The binder covers a patch of bacterial cyclic pyranopterin monophosphate synthase built around one helix. Greasy side chains line its middle, positive charges flank them, and a lysine-rich loop and a short strand lie alongside.

Target sequence: MSGFTHFDAEGRAVMVDVSDKAETERTATAAATVRMQPETLRLILEGGVKKGDVLSVARLAGIMGAKRTPDLIPLCHPLALTSVKVDLRCDPERNAVDVTATCKLKGQTGVEMEALTAVTVAALTVYDMCKAVDRGMTITDVRLLHKAGGKSGVWDASGTQAGDSAASESNPGAA

Starting binder, a 77-residue miniprotein: GLNVYEKIEVVVNMPWEEGTVSAEEASKQIYFIIEDYLRENAGKVAEEEIELLFKILRQFMDLFGVTEEELREAIKQ

Folding the sequences together gives this model.
Amino acid sequence: MSGFTHFDAEGRAVMVDVSDKAETERTATAAATVRMQPETLRLILEGGVKKGDVLSVARLAGIMGAKRTPDLIPLCHPLALTSVKVDLRCDPERNAVDVTATCKLKGQTGVEMEALTAVTVAALTVYDMCKAVDRGMTITDVRLLHKAGGKSGVWDASGTQAGDSAASESNPGAA
Amino acid sequence: GLNVYEKIEVVVNMPWEEGTVSAEEASKQIYFIIEDYLRENAGKVAEEEIELLFKILRQFMDLFGVTEEELREAIKQ
């Protein structure tokens, strides 16, 4: 519990209880792209890169990475995530693996950093498993796609904020 | 059905902070998921995949502070 100390009428120190902030459903979706040679993507699809399923392993790594966010990003607080979903999709037309992650919790803090960490760790895992055949892969376009919950409402990367603008001005302090 | 990595994912994605299953018990579940997979596919799993699966278990244990000794005790029941 964090807060500032105040004094009551008798002069006793009283901790300001910030837990009065409403617990709401918080969700965020992030994305990243791993670009590669066509042969590398084909090996991923055929299961020929390392003896393991690259996409399944990267998905699992992203989930575990989201849970490690406070260990990696110093200003992030530990959060009890209720859901982490990571999806990886191969795109042969672009020679890429597109990664998305959606994180959810019920609480007082947004989860966009957890979603961003999830896609980043998943992308790094694709790189790590495939680097012997393609060291030139790049991880690009790490970005937030969507967030919802809390007083700031809904945000989308499409450039339209559909949320209630009267909900809050407190979004900048939501760490 | 779920592949071995998806089965592990179910355990990893549980809400541990709600106290439904201990990290030691979850580590045991992951261990047996791996053992069942290896048993069901005896002789057909490449050594590199075996190593990867047990590395995943070790990474989960490190994430939640579970030691090899705690895992061994959980397996014994």
């Amino acid at each position: 519990m964090s807060g500032f100390t105040h004094f009551d009428a008798e002069g006793r120190a009283v901790m300001v209880d910030v837990s009065d902030k409403a617990e709401t459903e918080r969700t965020a979706t992030a994305a990243a792209t791993v670009r590669m040679q066509p042969e590398t993507l084909r090996l991923i699809l055929e299961g020929g890169v390392k003896k393991g399923d690259v996409l399944s392993v990267a998905r699992l790594a992203g989930i575990m990475g989201a849970k490690r966010t406070p260990d990696l990003i110093p200003l992030c607080h530990p959060l009890a995530l209720t859901s982490v979903k990571v999806d990886l999709r191969c795109d042969p037309e672009r020679n890429a693996v597109d990664v998305t992650a959606t994180c959810k919790l019920k609480g007082q803090t947004g989860v966009e950093m957890e979603a961003l960490t999830a896609v980043t760790v998943a992308a790094l895992t694709v790189y790590d498993m495939c680097k012997a055949v393609d060291r030139g892969m790049t991880i690009t376009d790490v970005r937030l796609l969507h967030k919802a919950g809390g007083k700031s409402g809904v945000w989308d990367a499409s450039g339209t904020q559909a949320g209630d603008s009267a909900a809050s001005e407190s979004n900048p302090g939501a760490a | 059905g779920l592949n071995v990595y998806e089965k592990i994912e179910v355990v990893v994605n549980m809400p541990w902070e709600e106290g439904t299953v201990s990290a030691e018990e979850a580590s045991k579940q992951i261990y047996f998921i791996i053992e069942d997979y290896l048993r069901e596919n005896a002789g057909k799993v490449a050594e590199e995949e075996i190593e990867l699966l047990f590395k995943i278990l070790r990474q989960f244990m490190d994430l939640f502070g579970v030691t090899e000794e705690e895992l061994r005790e959980a397996i014994k029941q």

Every structure here is a prediction, and every gain or loss in binding is a computed judgment of that structure, with nothing measured.

The binder's first and third helices meet the target. Its Ile8, Val12 and Ile56 gather around the target's Leu60, while its Glu48 and Glu49 rest against the target's Lys51. This is the initial working design, the best so far, which each new design modifies and is compared with.

The first design combines p.Glu48Arg, p.Glu49Ile and p.Phe60Asp, and ranks far worse. No reliable pose emerges. Removing two acids beside the target's Lys51 could be costly, as could replacing the binder's oily Phe60 with a charge.

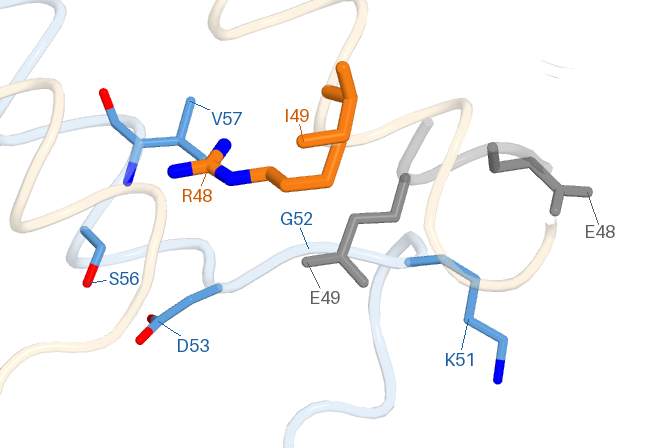
Mutations p.Glu49Ile and p.Glu48Arg, laid onto the earlier pose near target Lys51 and Gly52, with old side chains gray, new ones orange and target residues blue. Each close-up shows one of several predicted models, with close polar atoms joined by dashes; the text goes by what most predictions agree on, which may be fewer bonds.

With p.Ile8Leu, p.Val12Glu and p.Phe64Ser, computed binding drops steeply. The binder again has no convincing placement. Ile8 and Val12 both lay against the target's Leu60, an unlikely partner for glutamate, though any of the three mutations could be responsible.

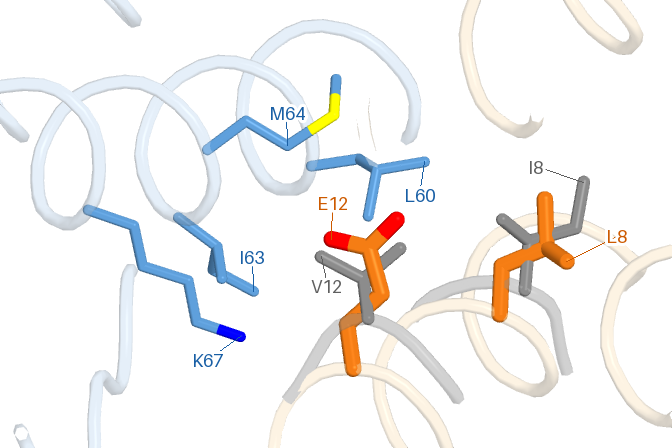
Mutations p.Val12Glu and p.Ile8Leu near target Leu60 and Ile63.

On its own, p.Leu63Val lowers predicted affinity. Leucine in the third helix reaches the target's Met64 and Arg68, whereas valine keeps only Arg68, suggesting that length matters here.

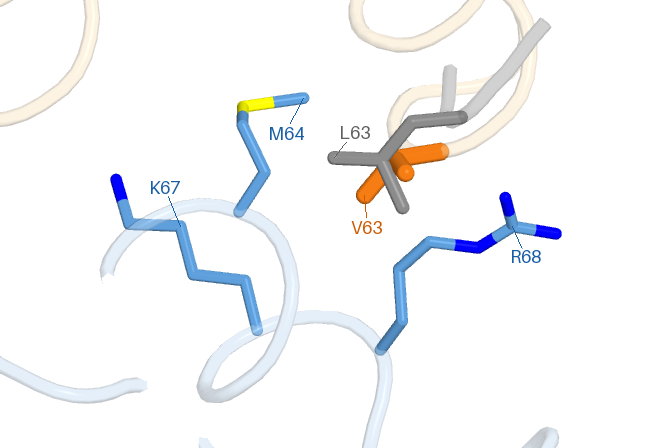
Mutation p.Leu63Val beside target Met64 and Arg68.

Pairing p.Glu17Asp with p.Gln59Met makes computed binding go up. Gln59 only grazed the target's Met64 and Arg68, while methionine settles against Met64, a plausible hydrophobic gain. At the end of the first helix, Asp17 gives up the contact with target Ala80. Their separate contributions are unknown, and both enter the working design.

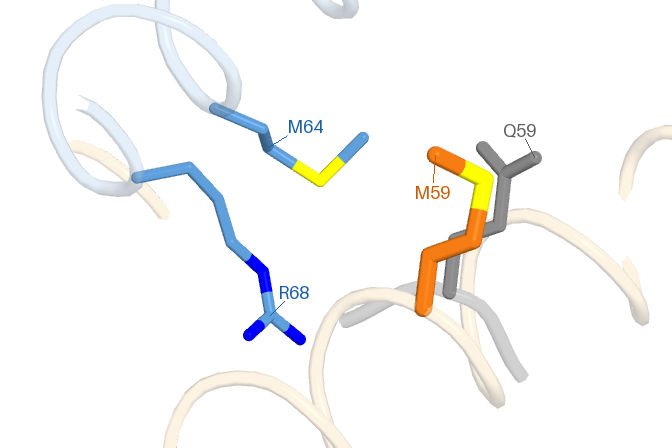
Mutation p.Gln59Met beside target Met64 and Arg68.

Next come p.Glu48Gln and p.Glu49Tyr, and predicted affinity is much lower. Gln48 lets go of the target's Lys51, and Tyr49 trades Lys51 and Gly52 for Lys50. The binder's Asn3 also loses hydrogen bonds to target Asp53 and Ser56. Neutral residues may suit this positive loop less well than acids.

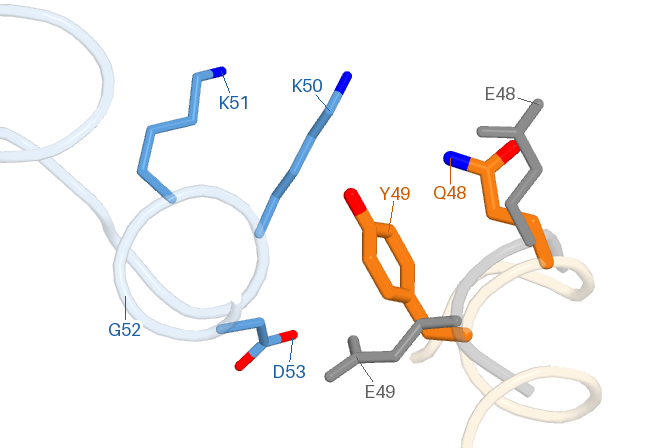
Mutations p.Glu49Tyr and p.Glu48Gln near target Lys50 and Lys51.

A design carrying p.Asn3Gln, p.Glu49Trp and p.Leu63Gln ranks much worse. The binder shifts, Gln3 misses the hydrogen bonds Asn3 made, and Glu6 loses its salt bridge to target Arg59. Trp49 touches target Lys51 and Asp53, and Gln63 bonds to the backbone of target Met64, but these contacts apparently do not compensate.

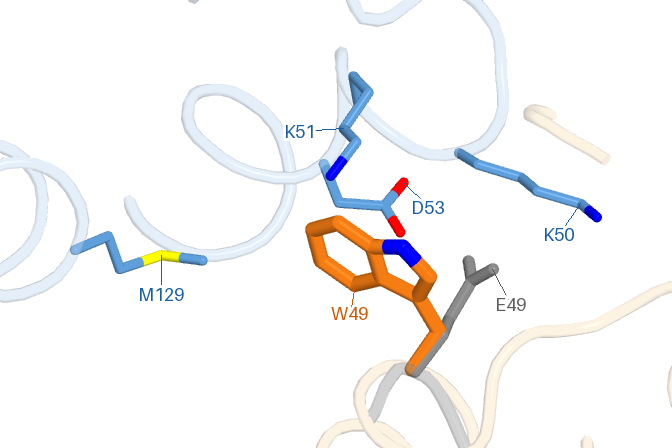
Mutation p.Glu49Trp near target Lys51 and Asp53, with the old binder laid onto the new pose.

Computed binding falls sharply with p.Leu63Arg. Leucine in the working design lies against the target's Lys67 and Arg68. Arginine adds a hydrogen bond to the Lys67 backbone, but probably pays for bringing a positive charge between two others. The binder's Met59 also parts from target Met64.

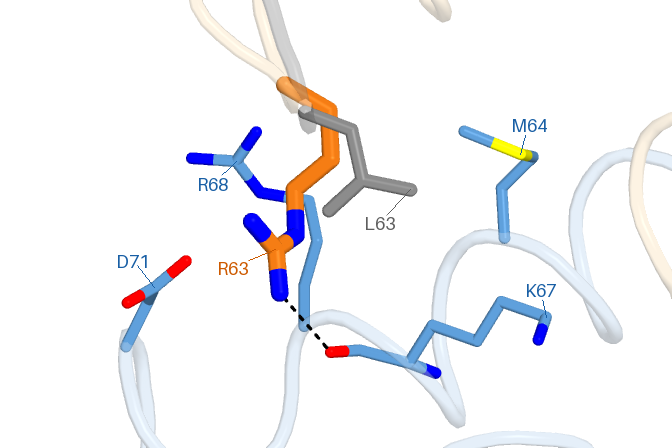
Mutation p.Leu63Arg near target Lys67 and Arg68.

Together, p.Tyr5Trp, p.Ala46Gln and p.Met59Tyr give far lower predicted affinity. Trp5 gains target Leu60 and a hydrogen bond to Asp53 but leaves Gly52. Tyr59 keeps target Met64, and Gln46 finds no lasting partner. The bulkier side chains may unsettle the fit, since the binder's Glu6 salt bridge disappears too.

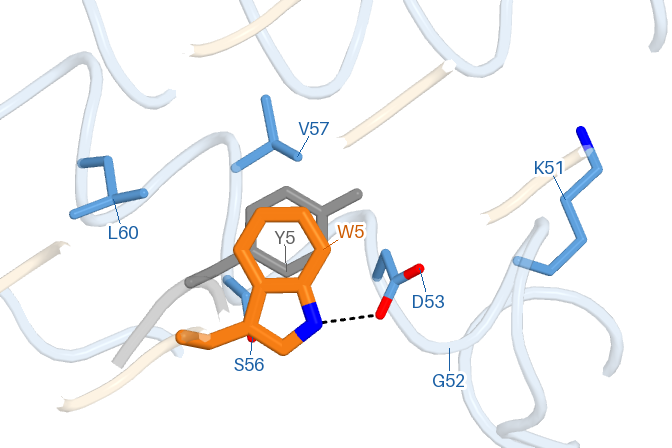
Mutation p.Tyr5Trp near target Asp53, Ser56, Val57 and Leu60.

The single mutation p.Asn13His ranks far worse. Asn13, in the first helix, hydrogen-bonds to the backbone of target Val84. Histidine may not reproduce that bond, though the pose is too uncertain to tell.

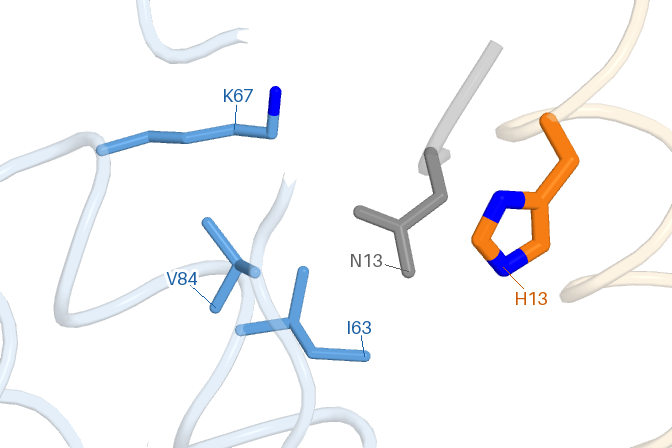
Mutation p.Asn13His, laid onto the earlier pose near target Ile63 and Val84.

With p.Glu48Val, computed binding goes down. Valine still touches the target's Lys51, but the binder's Glu49 no longer does. As with the earlier replacements here, a negative charge beside lysine is gone, which may explain the loss.

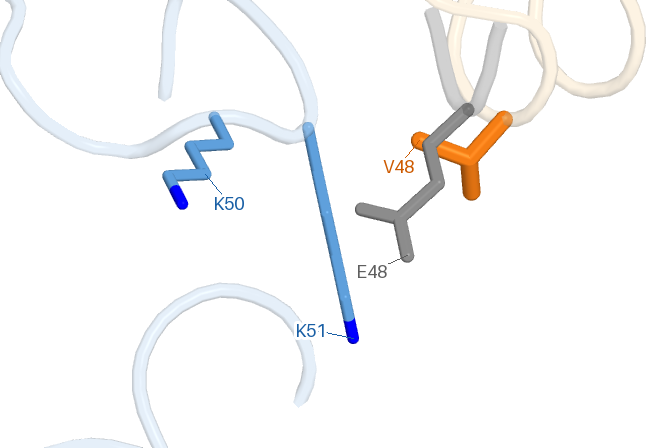
Mutation p.Glu48Val beside target Lys50 and Lys51.

Predicted affinity is higher with p.Phe60Leu. The phenylalanine in the third helix hardly met the target's Met64, while leucine nestles against it, and the binder's Asp62 gains a salt bridge to target Arg68. A smaller hydrophobic side chain seems to seat this helix better. Leu60 joins the working design.

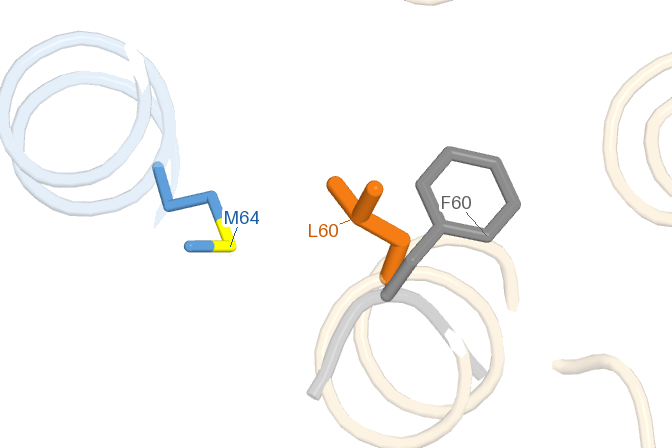
Mutation p.Phe60Leu beside target Met64.

The combination of p.Asn13His, p.Pro15Tyr and p.Val21Ile ranks better. By now Asn13 only brushes the target, as does His13, and positions 15 and 21 make no lasting contact before or after. The gains lie elsewhere: the binder's Tyr5 and Glu9 reach target Leu60, and its Trp16 reaches target Ile63. Removing proline may relax the first helix, but this is not tested alone. All three carry forward, including the histidine that fared poorly in a different setting.

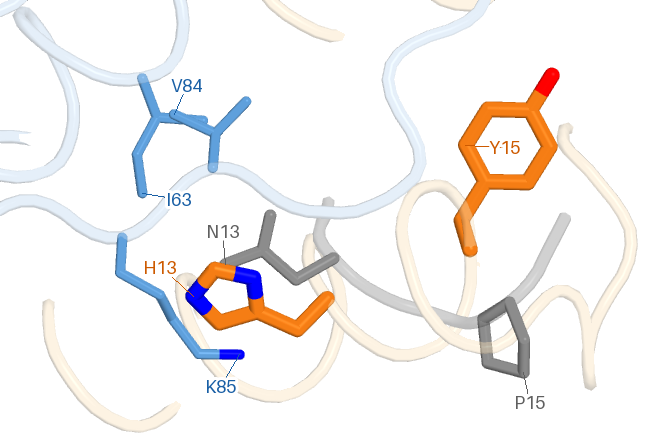
Mutations p.Asn13His and p.Pro15Tyr near target Ile63, Val84 and Lys85.

Introducing p.Glu6Asp, p.Ile8Trp and p.Glu9Trp sends computed binding far down. Asp6 keeps its salt bridge to target Arg59, and Trp8 still meets target Leu60. Trp9, however, loses glutamate's own bridge to Arg59 and its contacts with Leu60 and Ile63, making it a likely contributor.

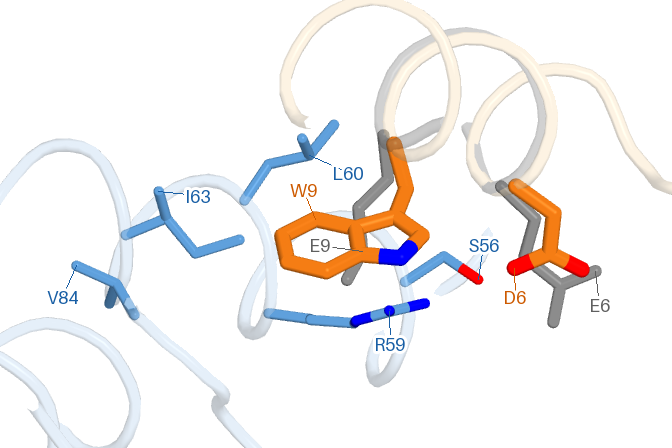
Mutations p.Glu9Trp and p.Glu6Asp near target Arg59, Leu60 and Ile63.

Predicted affinity is essentially unchanged by p.Ser27Ala, p.Ala46Ser and p.Ile75Val. Positions 27 and 75 stay off the interface. In a binder loop, Ser46 turns a glancing contact with target Lys50 into a hydrogen bond to its backbone, with no evident net benefit. The working design stays as it is.

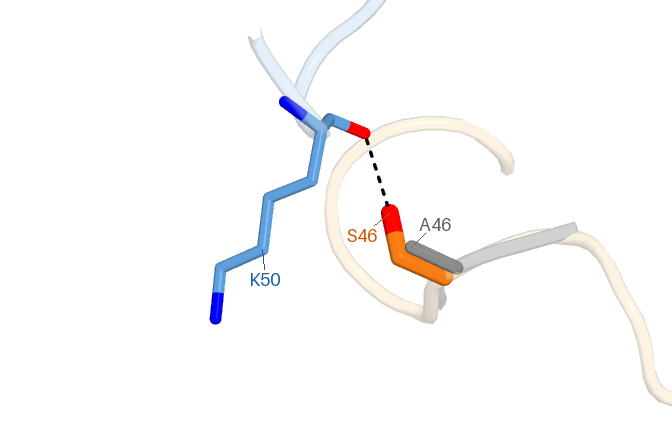
Mutation p.Ala46Ser beside target Lys50.

A design with p.Asp17Lys and p.Leu52Phe ranks much worse. In the working design, Asp17 now rests on target Thr82 and Ser83 and forms a salt bridge with Lys85. Lysine keeps only a faint touch on Thr82, plausibly repelled by Lys85. Phe52 retains leucine's contact with target Val57, though its bulk may also matter.

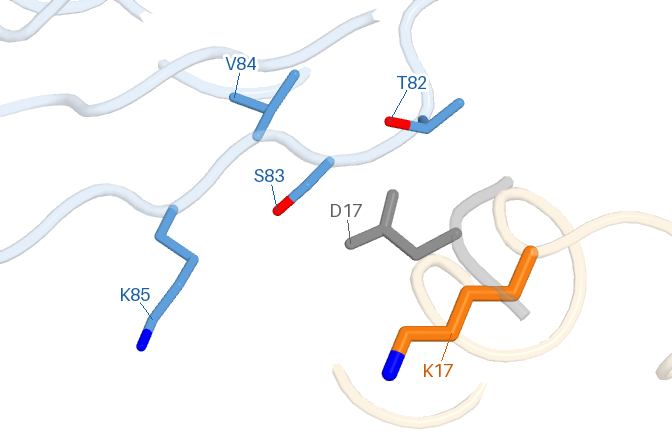
Mutation p.Asp17Lys near target Thr82, Ser83 and Lys85.

With p.Glu9Gly, p.Trp16Glu and p.Leu52Asp, predicted affinity is far lower. Gly9 has no side chain to pair with target Arg59, and Asp52 abandons target Val57. Glu16 gains a salt bridge to target Lys67 but loses Ile63. One new charge pair seemingly cannot repay so much lost contact.

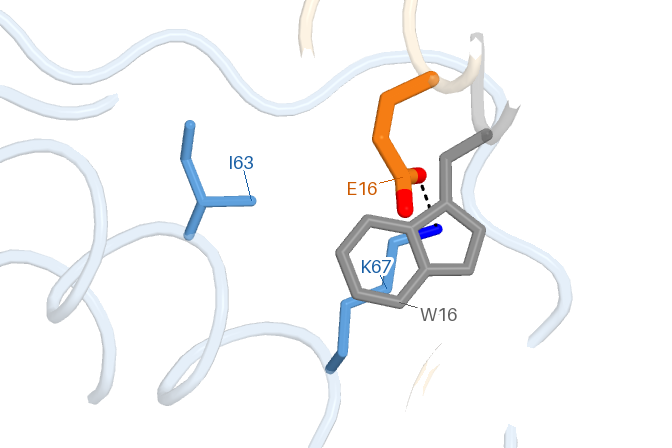
Mutation p.Trp16Glu beside target Ile63 and Lys67.

The best design overall carries p.Asn13His, p.Pro15Tyr, p.Glu17Asp, p.Val21Ile, p.Gln59Met and p.Phe60Leu. It ranks far better than the start, and its interface is predicted with confidence.

Final binder: GLNVYEKIEVVVHMYWDEGTISAEEASKQIYFIIEDYLRENAGKVAEEEIELLFKILRMLMDLFGVTEEELREAIKQ

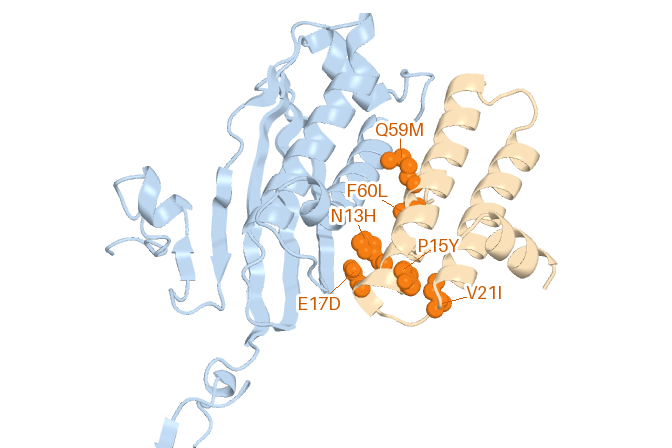
The final complex, with the target pale blue, the binder pale orange and side chains that differ from the start as orange spheres.

The predictions favor a close hydrophobic fit along the target's helix. Binder Tyr5, Ile8, Leu52 and Ile56 cover target Val57 and Leu60, binder Trp16 covers Ile63, and binder Met59, Leu60 and Leu63 surround Met64. Single mutations give the clearest evidence, with leucine preferred over phenylalanine at binder position 60 and over valine or arginine at 63.

Around this core, the predictions favor acids facing the target's positive charges: Glu6 and Glu9 at Arg59, Asp17 at Lys85, Asp62 at Arg68, and Glu48 and Glu49 by the Lys51 loop. They disfavor removing or reversing those acids, putting charges into the core, and enlarging side chains that already fit, although much of that evidence comes from combined mutations.